# Designing a nanobody against an archaeal HxlR-type protein

The target is an archaeal protein containing an HxlR-type helix-turn-helix domain. Its binding site spans several helices and loops, mixing charged side chains with hydrophobic ones.

Target sequence: MVPHSHGNGVCNCPIETSMVHIGRKWSINILRDLFSGRKRFKDFLDANPKLSTKMLSARLKELERDRFIEKKVVSTTPLIAEYGLTQKGRALDRILYELSVFSINHCCDEVGRLTPAQKEKALSEVREMLGL

Starting nanobody: QVQLQESGGGLVQPGGSLRLSCAASGSIFWLSNVGWYRQAPGKQREPVAISISDGSTNYAEPVKGRFTISRDNAQNKVYLQMNSLKPEDTAVYYCWLLSQFSPKRSWGQGTQVTVSS

Backbone model:
């Protein structure tokens, strides 16, 4: 589905436009995994035990079509492909960080279950993963 | 750096039970998938059980109904309760952790489980 609802090439709602690309089930998980250094089809399945091969294949094709990721065949016997973030894909780093800030502070366990030190440790690991 | 330390292995008779424990440090345990693999003599390391960070679990077919994985996020520990043990369960059992923030699993050093008369 192409997200064009108004205007002559101008975004009417930048939040909605972003969500068309990253709001599909599993899309943000795959992007997160690429930031963490995962590169191969099986790595994404290992990181996401509930993710099916059919769904992963579809999401990777969509992300590649939309130029968030690129695929490189590194061997043809056996066939081995590696995925990586494009410059466009890497631009999501701040978005993933702010999603993590929100969820750690407001959604992960009740306030008072996590110490400030535990929250900061989690956020520090997120920043490291993202290269921030 | 994640550090994992297993305990609770030993010698047990067929039909017996053991409880393995794994203490984790140096990682955000509550955000990680954690689990157990085992390696029998002359065989490749194989999966046993996984505790996913969302609270769900999964088991390899040979151990379903006999083994139970559980986790304690407050103490950063994962457990494997092993009931109705059989000689074919004899192996070194390895704890592992996979962080959302790292591409590779971290492994413990293993604990020996021997099921023998």
């Amino acid at each position: 589905m192409v997200p064009h609802s108004h205007g002559n090439g101008v975004c009417n709602c930048p939040i909605e436009t972003s969500m068309v690309h990253i709001g599909r089930k599993w899309s943000i998980n795959i992007l997160r995994d690429l930031f963490s250094g995962r590169k191969r089809f099986k790595d994404f399945l290992d990181a996401n035990p509930k993710l099916s091969t059919k769904m992963l294949s579809a999401r990777l094709k969509e992300l590649e079509r939309d130029r968030f990721i690129e695929k490189k065949v590194v061997s043809t016997t056996p066939l081995i492909a590696e995925y990586g973030l494009t410059q466009k894909g890497r631009a999501l780093d701040r978005i993933l960080y702010e999603l993590s800030v929100f969820s750690i502070n407001h959604c992960c366990d009740e306030v008072g279950r996590l110490t400030p030190a535990q929250k900061e440790k989690a956020l520090s690991e997120v920043r490291e993963m993202l290269g921030l | 750096q994640v550090q994992l330390q297993e305990s609770g292995g030993g010698l047990v008779q067929p039909g017996g039970s053991l409880r393995l424990s794994c203490a984790a440090s140096g990682s955000i345990f509550w955000l990680s998938n954690v689990g157990w693999y085992r390696q029998a003599p002359g065989k490749q390391r194989e999966p046993v059980a996984i505790s996913i960070s969302d609270g769900s679990t999964n088991y390899a077919e040979p151990v379903k109904g006999r083994f139970t994985i559980s986790r304690d996020n407050a103490q950063n520990k994962v457990y494997l309760q092993m009931n109705s043990l059989k000689p074919e369960d004899t192996a070194v059992y390895y704890c592992w952790l996979l962080s959302q923030f790292s591409p590779k699993r971290s492994w413990g050093q293993g604990t020996q489980v021997t099921v023998s008369s």

Numbering runs sequentially along each chain, not by an antibody scheme. Of the nanobody's binding loops, CDR1 starts near target L114 and A122, CDR2 near target P49 and K50, and CDR3 near target R32, R38 and M129.

Every structure and binding outcome described here is computed, not measured. Each variant is built on the template, the best design so far, and compared with it.

## 1. What does Q100L do in CDR3?

Prediction: Binding is expected to stay about the same, so the template is kept. Leucine lies against target R32, as glutamine does, and adds a backbone hydrogen bond to R38. Binder W30 meanwhile loses target C108, possibly offsetting that gain.

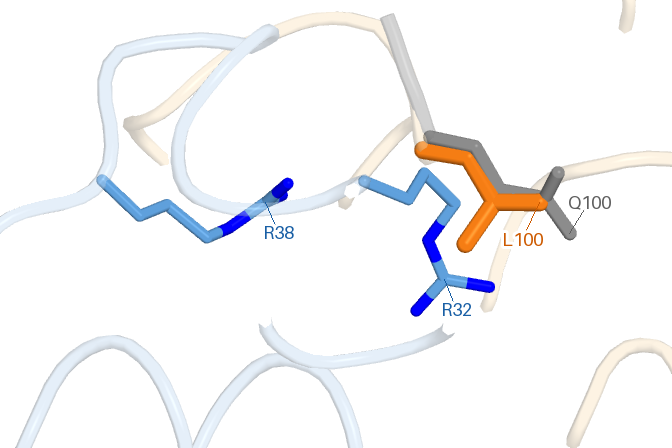
Q100L beside target R32 and R38, with the old side chain gray, the new one orange and target residues blue. Only one of the repeated predictions is pictured each time, with dashes for its possible hydrogen bonds; the text counts only contacts that most of the models share.

## 2. How does S102Y in CDR3 fare?

Prediction: The replacement is predicted to improve binding and enters the template. The backbone hydrogen bond to target R38 persists, and the longer tyrosine also hydrogen-bonds to E125. That reach may outweigh the loosened contact between binder Q100 and target R32.

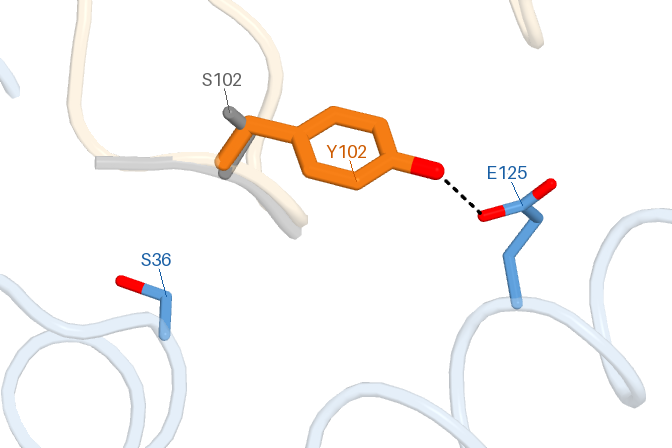
S102Y with target S36 and E125.

## 3. What follows from S56D, Q100L and F101L together?

Prediction: Computed affinity increases, and all three are carried forward. In CDR2, aspartate turns a hydrogen bond with the positively charged target K50 into a salt bridge. In CDR3, L100 settles against target R32 and A47, while L101 keeps target E125 and M129 but gives up V126.

Elsewhere, binder W30 gains target I104 and A122, binder I28 loses target K121, and binder Y102 loses its bond to target E125. No single replacement can be credited from this variant alone.

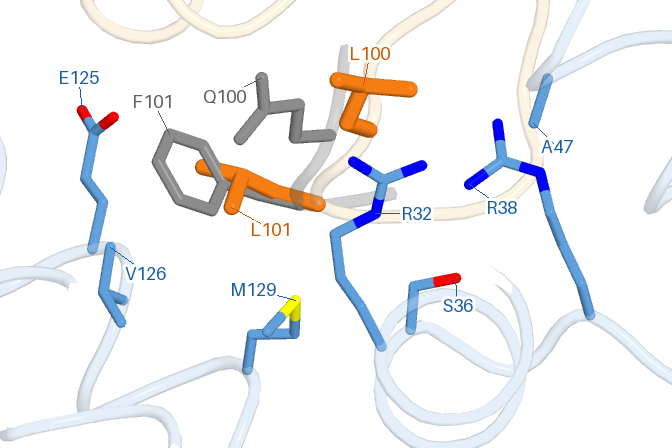
F101L and Q100L among target R32, A47, E125, V126 and M129.

## 4. What if L100Q restores the glutamine?

Prediction: The reversal is predicted to impair binding, so leucine stays. Glutamine keeps target R32 but loses A47, and binder W30 loses target A122. A backbone hydrogen bond to target R38 and a restored bond from binder Y102 to target E125 apparently do not compensate. Since Q100L is neutral in variant 1, leucine's advantage seems to depend on the surrounding residues.

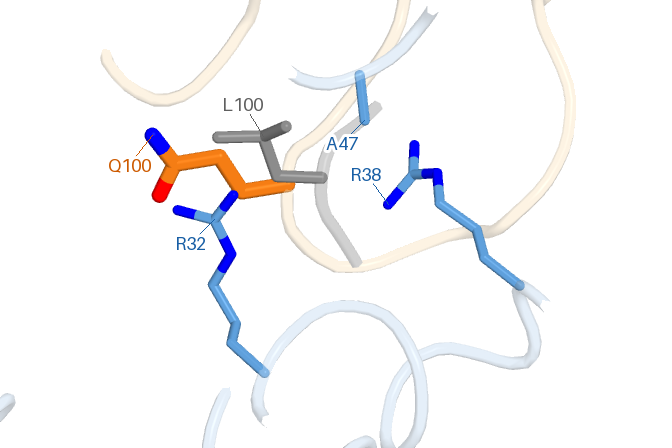
L100Q with target R32, R38 and A47.

## 5. What is the effect of N33Y in CDR1?

Prediction: Modelled affinity is far lower, and the template keeps N33. Tyrosine preserves the hydrogen bond to the backbone of target A47 and adds packing against A47 and P49, but binder D54 loses its salt bridge to target K50. The bulky ring may disturb the fit of neighbouring CDR2.

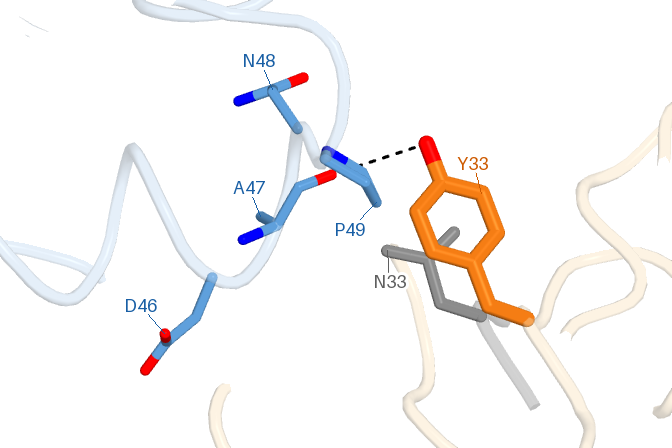
N33Y beside target D46, A47, N48 and P49.

## 6. How do S27Q, D56N and P103L act together?

Prediction: They are predicted to destabilize the complex greatly and are dropped. In the template, S27 in CDR1 has no stable contact, D56 pairs with target K50, and P103 in CDR3 only grazes target S36, G37 and R38. Removing the charge at position 56 may matter, but the variant cannot be placed reliably, so the cause is unresolved.

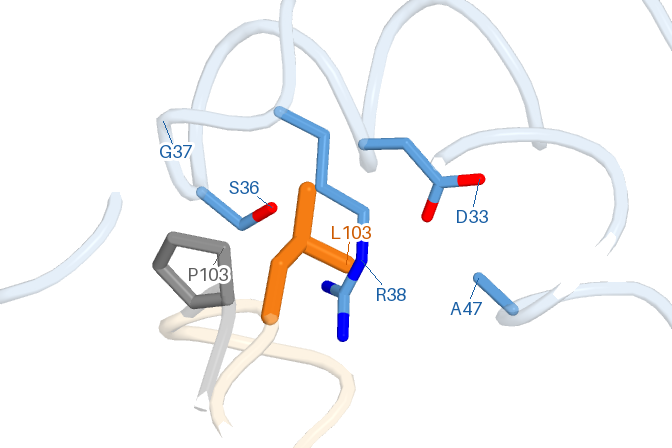
P103L, with the variant overlaid on the template's pose, near target S36, G37 and R38.

## 7. What happens with W30F in CDR1?

Prediction: Computed affinity is higher, making this the template. Phenylalanine touches the same target residues as tryptophan, I104, L114 and A122, and binder I28 regains target K121. The smaller, wholly nonpolar ring may sit more comfortably on this hydrophobic patch.

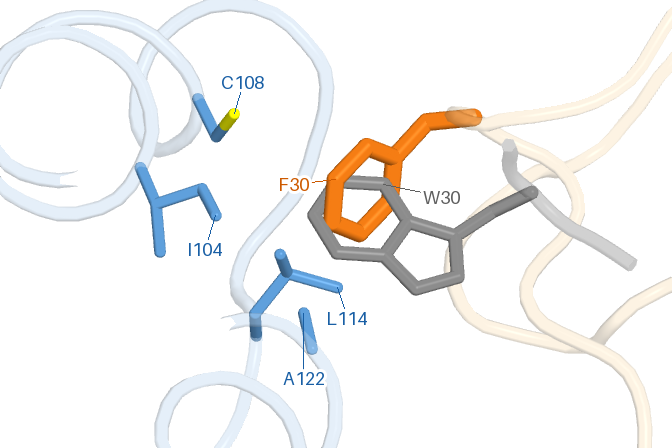
W30F with target I104, C108, L114 and A122.

## 8. What about F30G at the same position?

Prediction: Modelled affinity decreases, so F30 remains. Glycine has no side chain to cover target I104, L114 and A122, and binder I28 loses target K121. Although binder P103 gains target G37, uncovering the hydrophobic patch probably costs more.

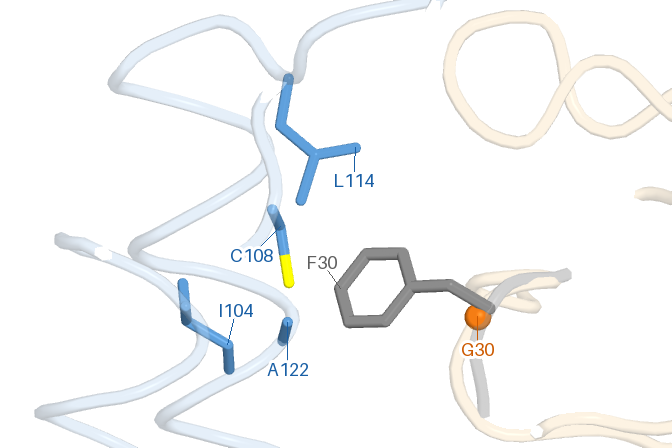
F30G with target I104, C108, L114 and A122.

## 9. What comes of I28F, L31M and Y102R?

Prediction: Expected affinity is essentially unchanged, and the template stands. In CDR1, F28 adds target Q118 to isoleucine's contacts with K121, A122 and E125, while M31 meets target A122 as leucine does. Binder R102 retains the backbone bond to target R38. Binder L101 gains target V126, but framework A74 loses a backbone bond to target Q118, so gains and losses may cancel.

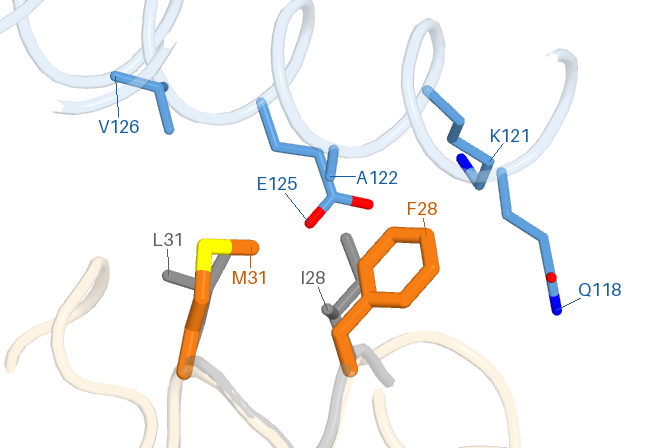
I28F and L31M near target Q118, K121, A122 and E125.

## 10. How does I28F fare with F29I and N58E?

Prediction: This combination is predicted to stabilize the complex and becomes the template. The broad ring of F28 again extends to target Q118. Binder position 29 has no lasting contact before or after, and E58 in CDR2 only brushes target K50, though their opposite charges may help. Framework N73 gains a hydrogen bond to target E110, while binder L100 loses target A47. The replacements' separate contributions are unknown.

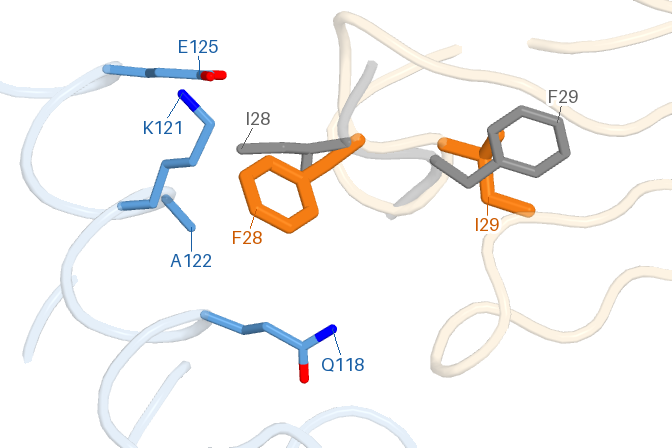
I28F and F29I with target Q118, K121, A122 and E125.

## 11. What does L101R do in CDR3?

Prediction: Arginine is predicted to impair binding and is not kept. It stays against target E125 but trades M129 for a salt bridge with E128. Binder S27, F28 and L31 rearrange their contacts around target E125, while binder N73 and L98 lose target E110 and D46, respectively. The new charge pair seems a poor exchange for the lost contacts.

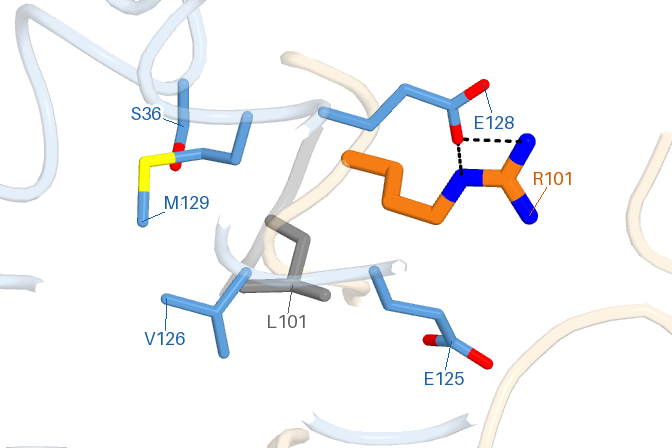
L101R with target E125, E128 and M129.

## 12. What results from N33S, Y102S and P103M?

Prediction: Computed affinity decreases sharply, leaving the template in place. There, N33 bonds to the backbone of target A47, and Y102 and P103 both engage target R38. Shortening N33 and removing the rigid proline could loosen these contacts, but the variant's placement is too uncertain to tell.

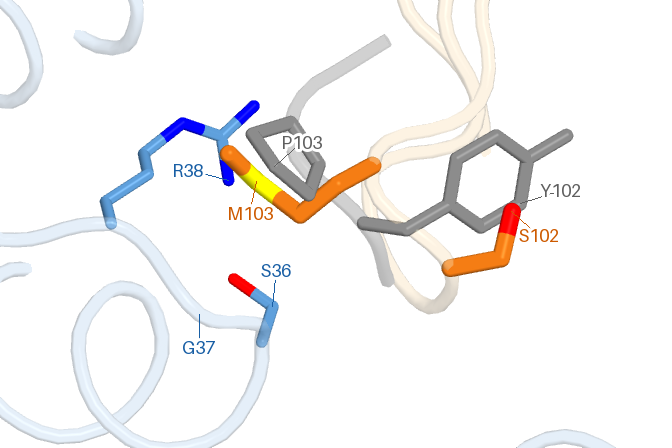
P103M and Y102S near target S36, G37 and R38.

## 13. What if L31M, N33P and I50N are combined?

Prediction: Modelled affinity is lower, and none is adopted. M31 gains packing against target A122 and E125, but P33 cannot donate the hydrogen bond to target A47, and the polar N50 in CDR2 leaves target P49. Among other shifts, binder D54 loses its salt bridge to target K50. A looser hold on this stretch of the target is a plausible cause.

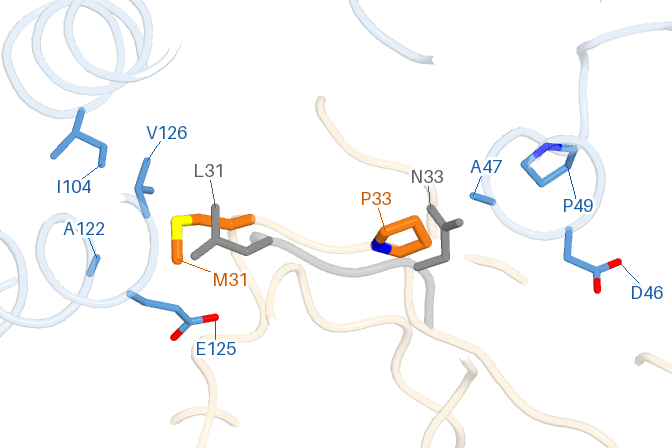
L31M and N33P with target A47, P49, A122 and E125.

## 14. What happens when L101F restores the phenylalanine?

Prediction: The reversal is predicted to destabilize the complex, so L101 stays. The ring adds target V126 to E125 and M129, while binder N73 loses its bond to target E110. These contacts do not clearly explain the outcome, though the rigid ring may fit less easily.

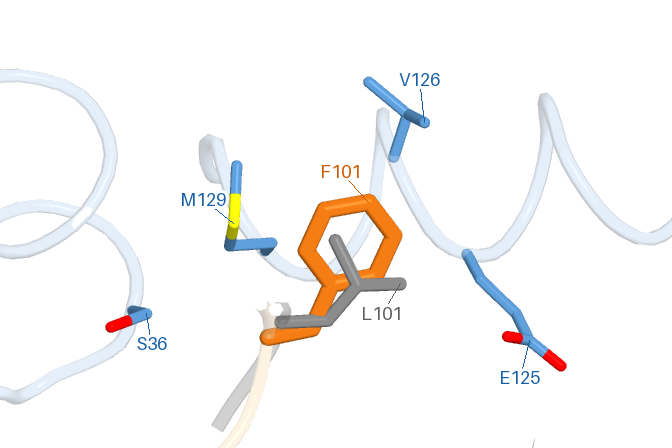
L101F with target E125, V126 and M129.

## 15. How does L101M compare?

Prediction: Computed affinity holds about level, and leucine is retained. Methionine keeps target M129 and exchanges E125 for V126, while binder L100 regains target A47. The bond from binder N73 to target E110 disappears here too, so its loss need not be costly. A nonaromatic hydrophobic side chain seems to suit position 101.

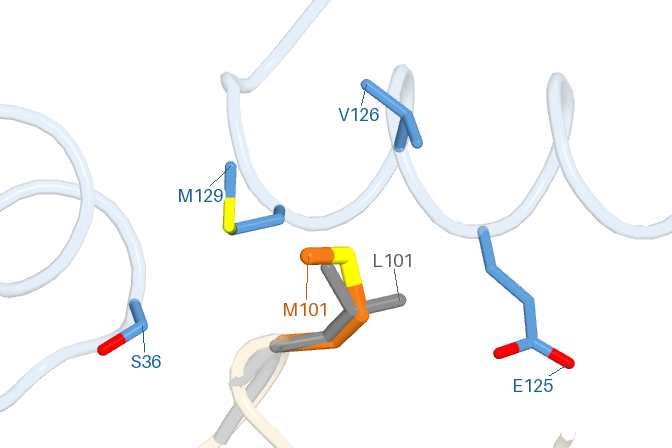
L101M with target E125, V126 and M129.

## 16. What do I52Y, L100Q and Y102S do together?

Prediction: They are predicted to impair binding severely and are discarded. Y52 in CDR2 still meets target P49 and K50, and S102 keeps the backbone bond to target R38. Q100 stays against target R32 but loses its own backbone bond to R38. Binder N73 loses target E110, and binder L101 gains target V126. These modest shifts do not account for so large a decline.

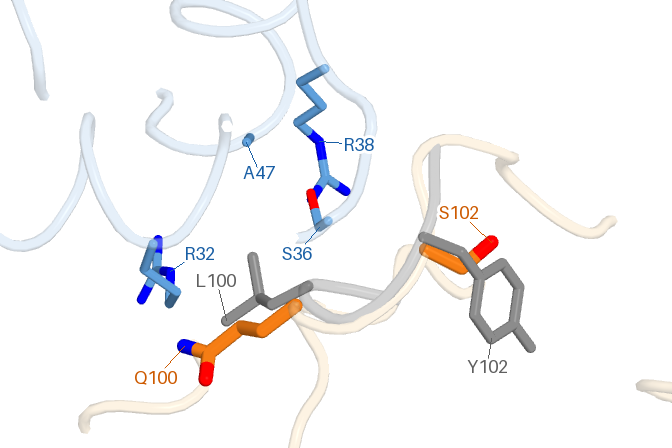
L100Q and Y102S with target R32, S36, R38 and A47.

## What this target wants from a binder

Variant 10 is the best design overall, with far higher predicted affinity than the starting nanobody and a confidently modelled interface. It carries I28F, F29I, W30F, S56D, N58E, Q100L, F101L and S102Y.

Final sequence: QVQLQESGGGLVQPGGSLRLSCAASGSFIFLSNVGWYRQAPGKQREPVAISISDGDTEYAEPVKGRFTISRDNAQNKVYLQMNSLKPEDTAVYYCWLLSLLYPKRSWGQGTQVTVSS

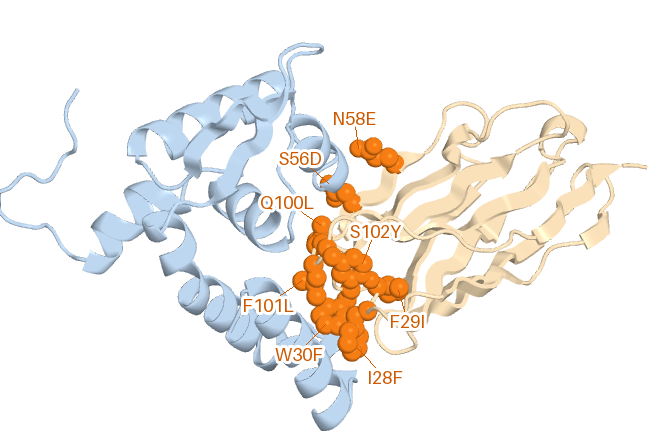
The final complex, with the target pale blue, the binder pale orange and side chains that differ from the start as orange spheres.

In CDR1, the predictions favor phenylalanine at position 30, covering target I104, V111, L114 and A122, and a compact hydrogen-bond donor, asparagine, at 33 for the backbone of target A47. A hydrophobic residue at 28 lies along the target helix bearing K121 and A122.

In CDR2, they favor nonpolar I50 and I52 against target P49, with acidic D54 and D56 around target K50, although these positions are not tested singly. In CDR3, they favor leucine at 100 against target R32, leucine or methionine at 101 against target M129, and tyrosine over serine at 102. That loop's backbone holds target R38, with binder P103 alongside.

The predictions argue against glycine at binder position 30, tyrosine at 33, and arginine or phenylalanine at 101. Combinations that replace binder N33, I50, I52, D56 or P103 also fare poorly. Added contacts alone are an unreliable guide, since a replacement can gain one locally while disturbing others across the interface.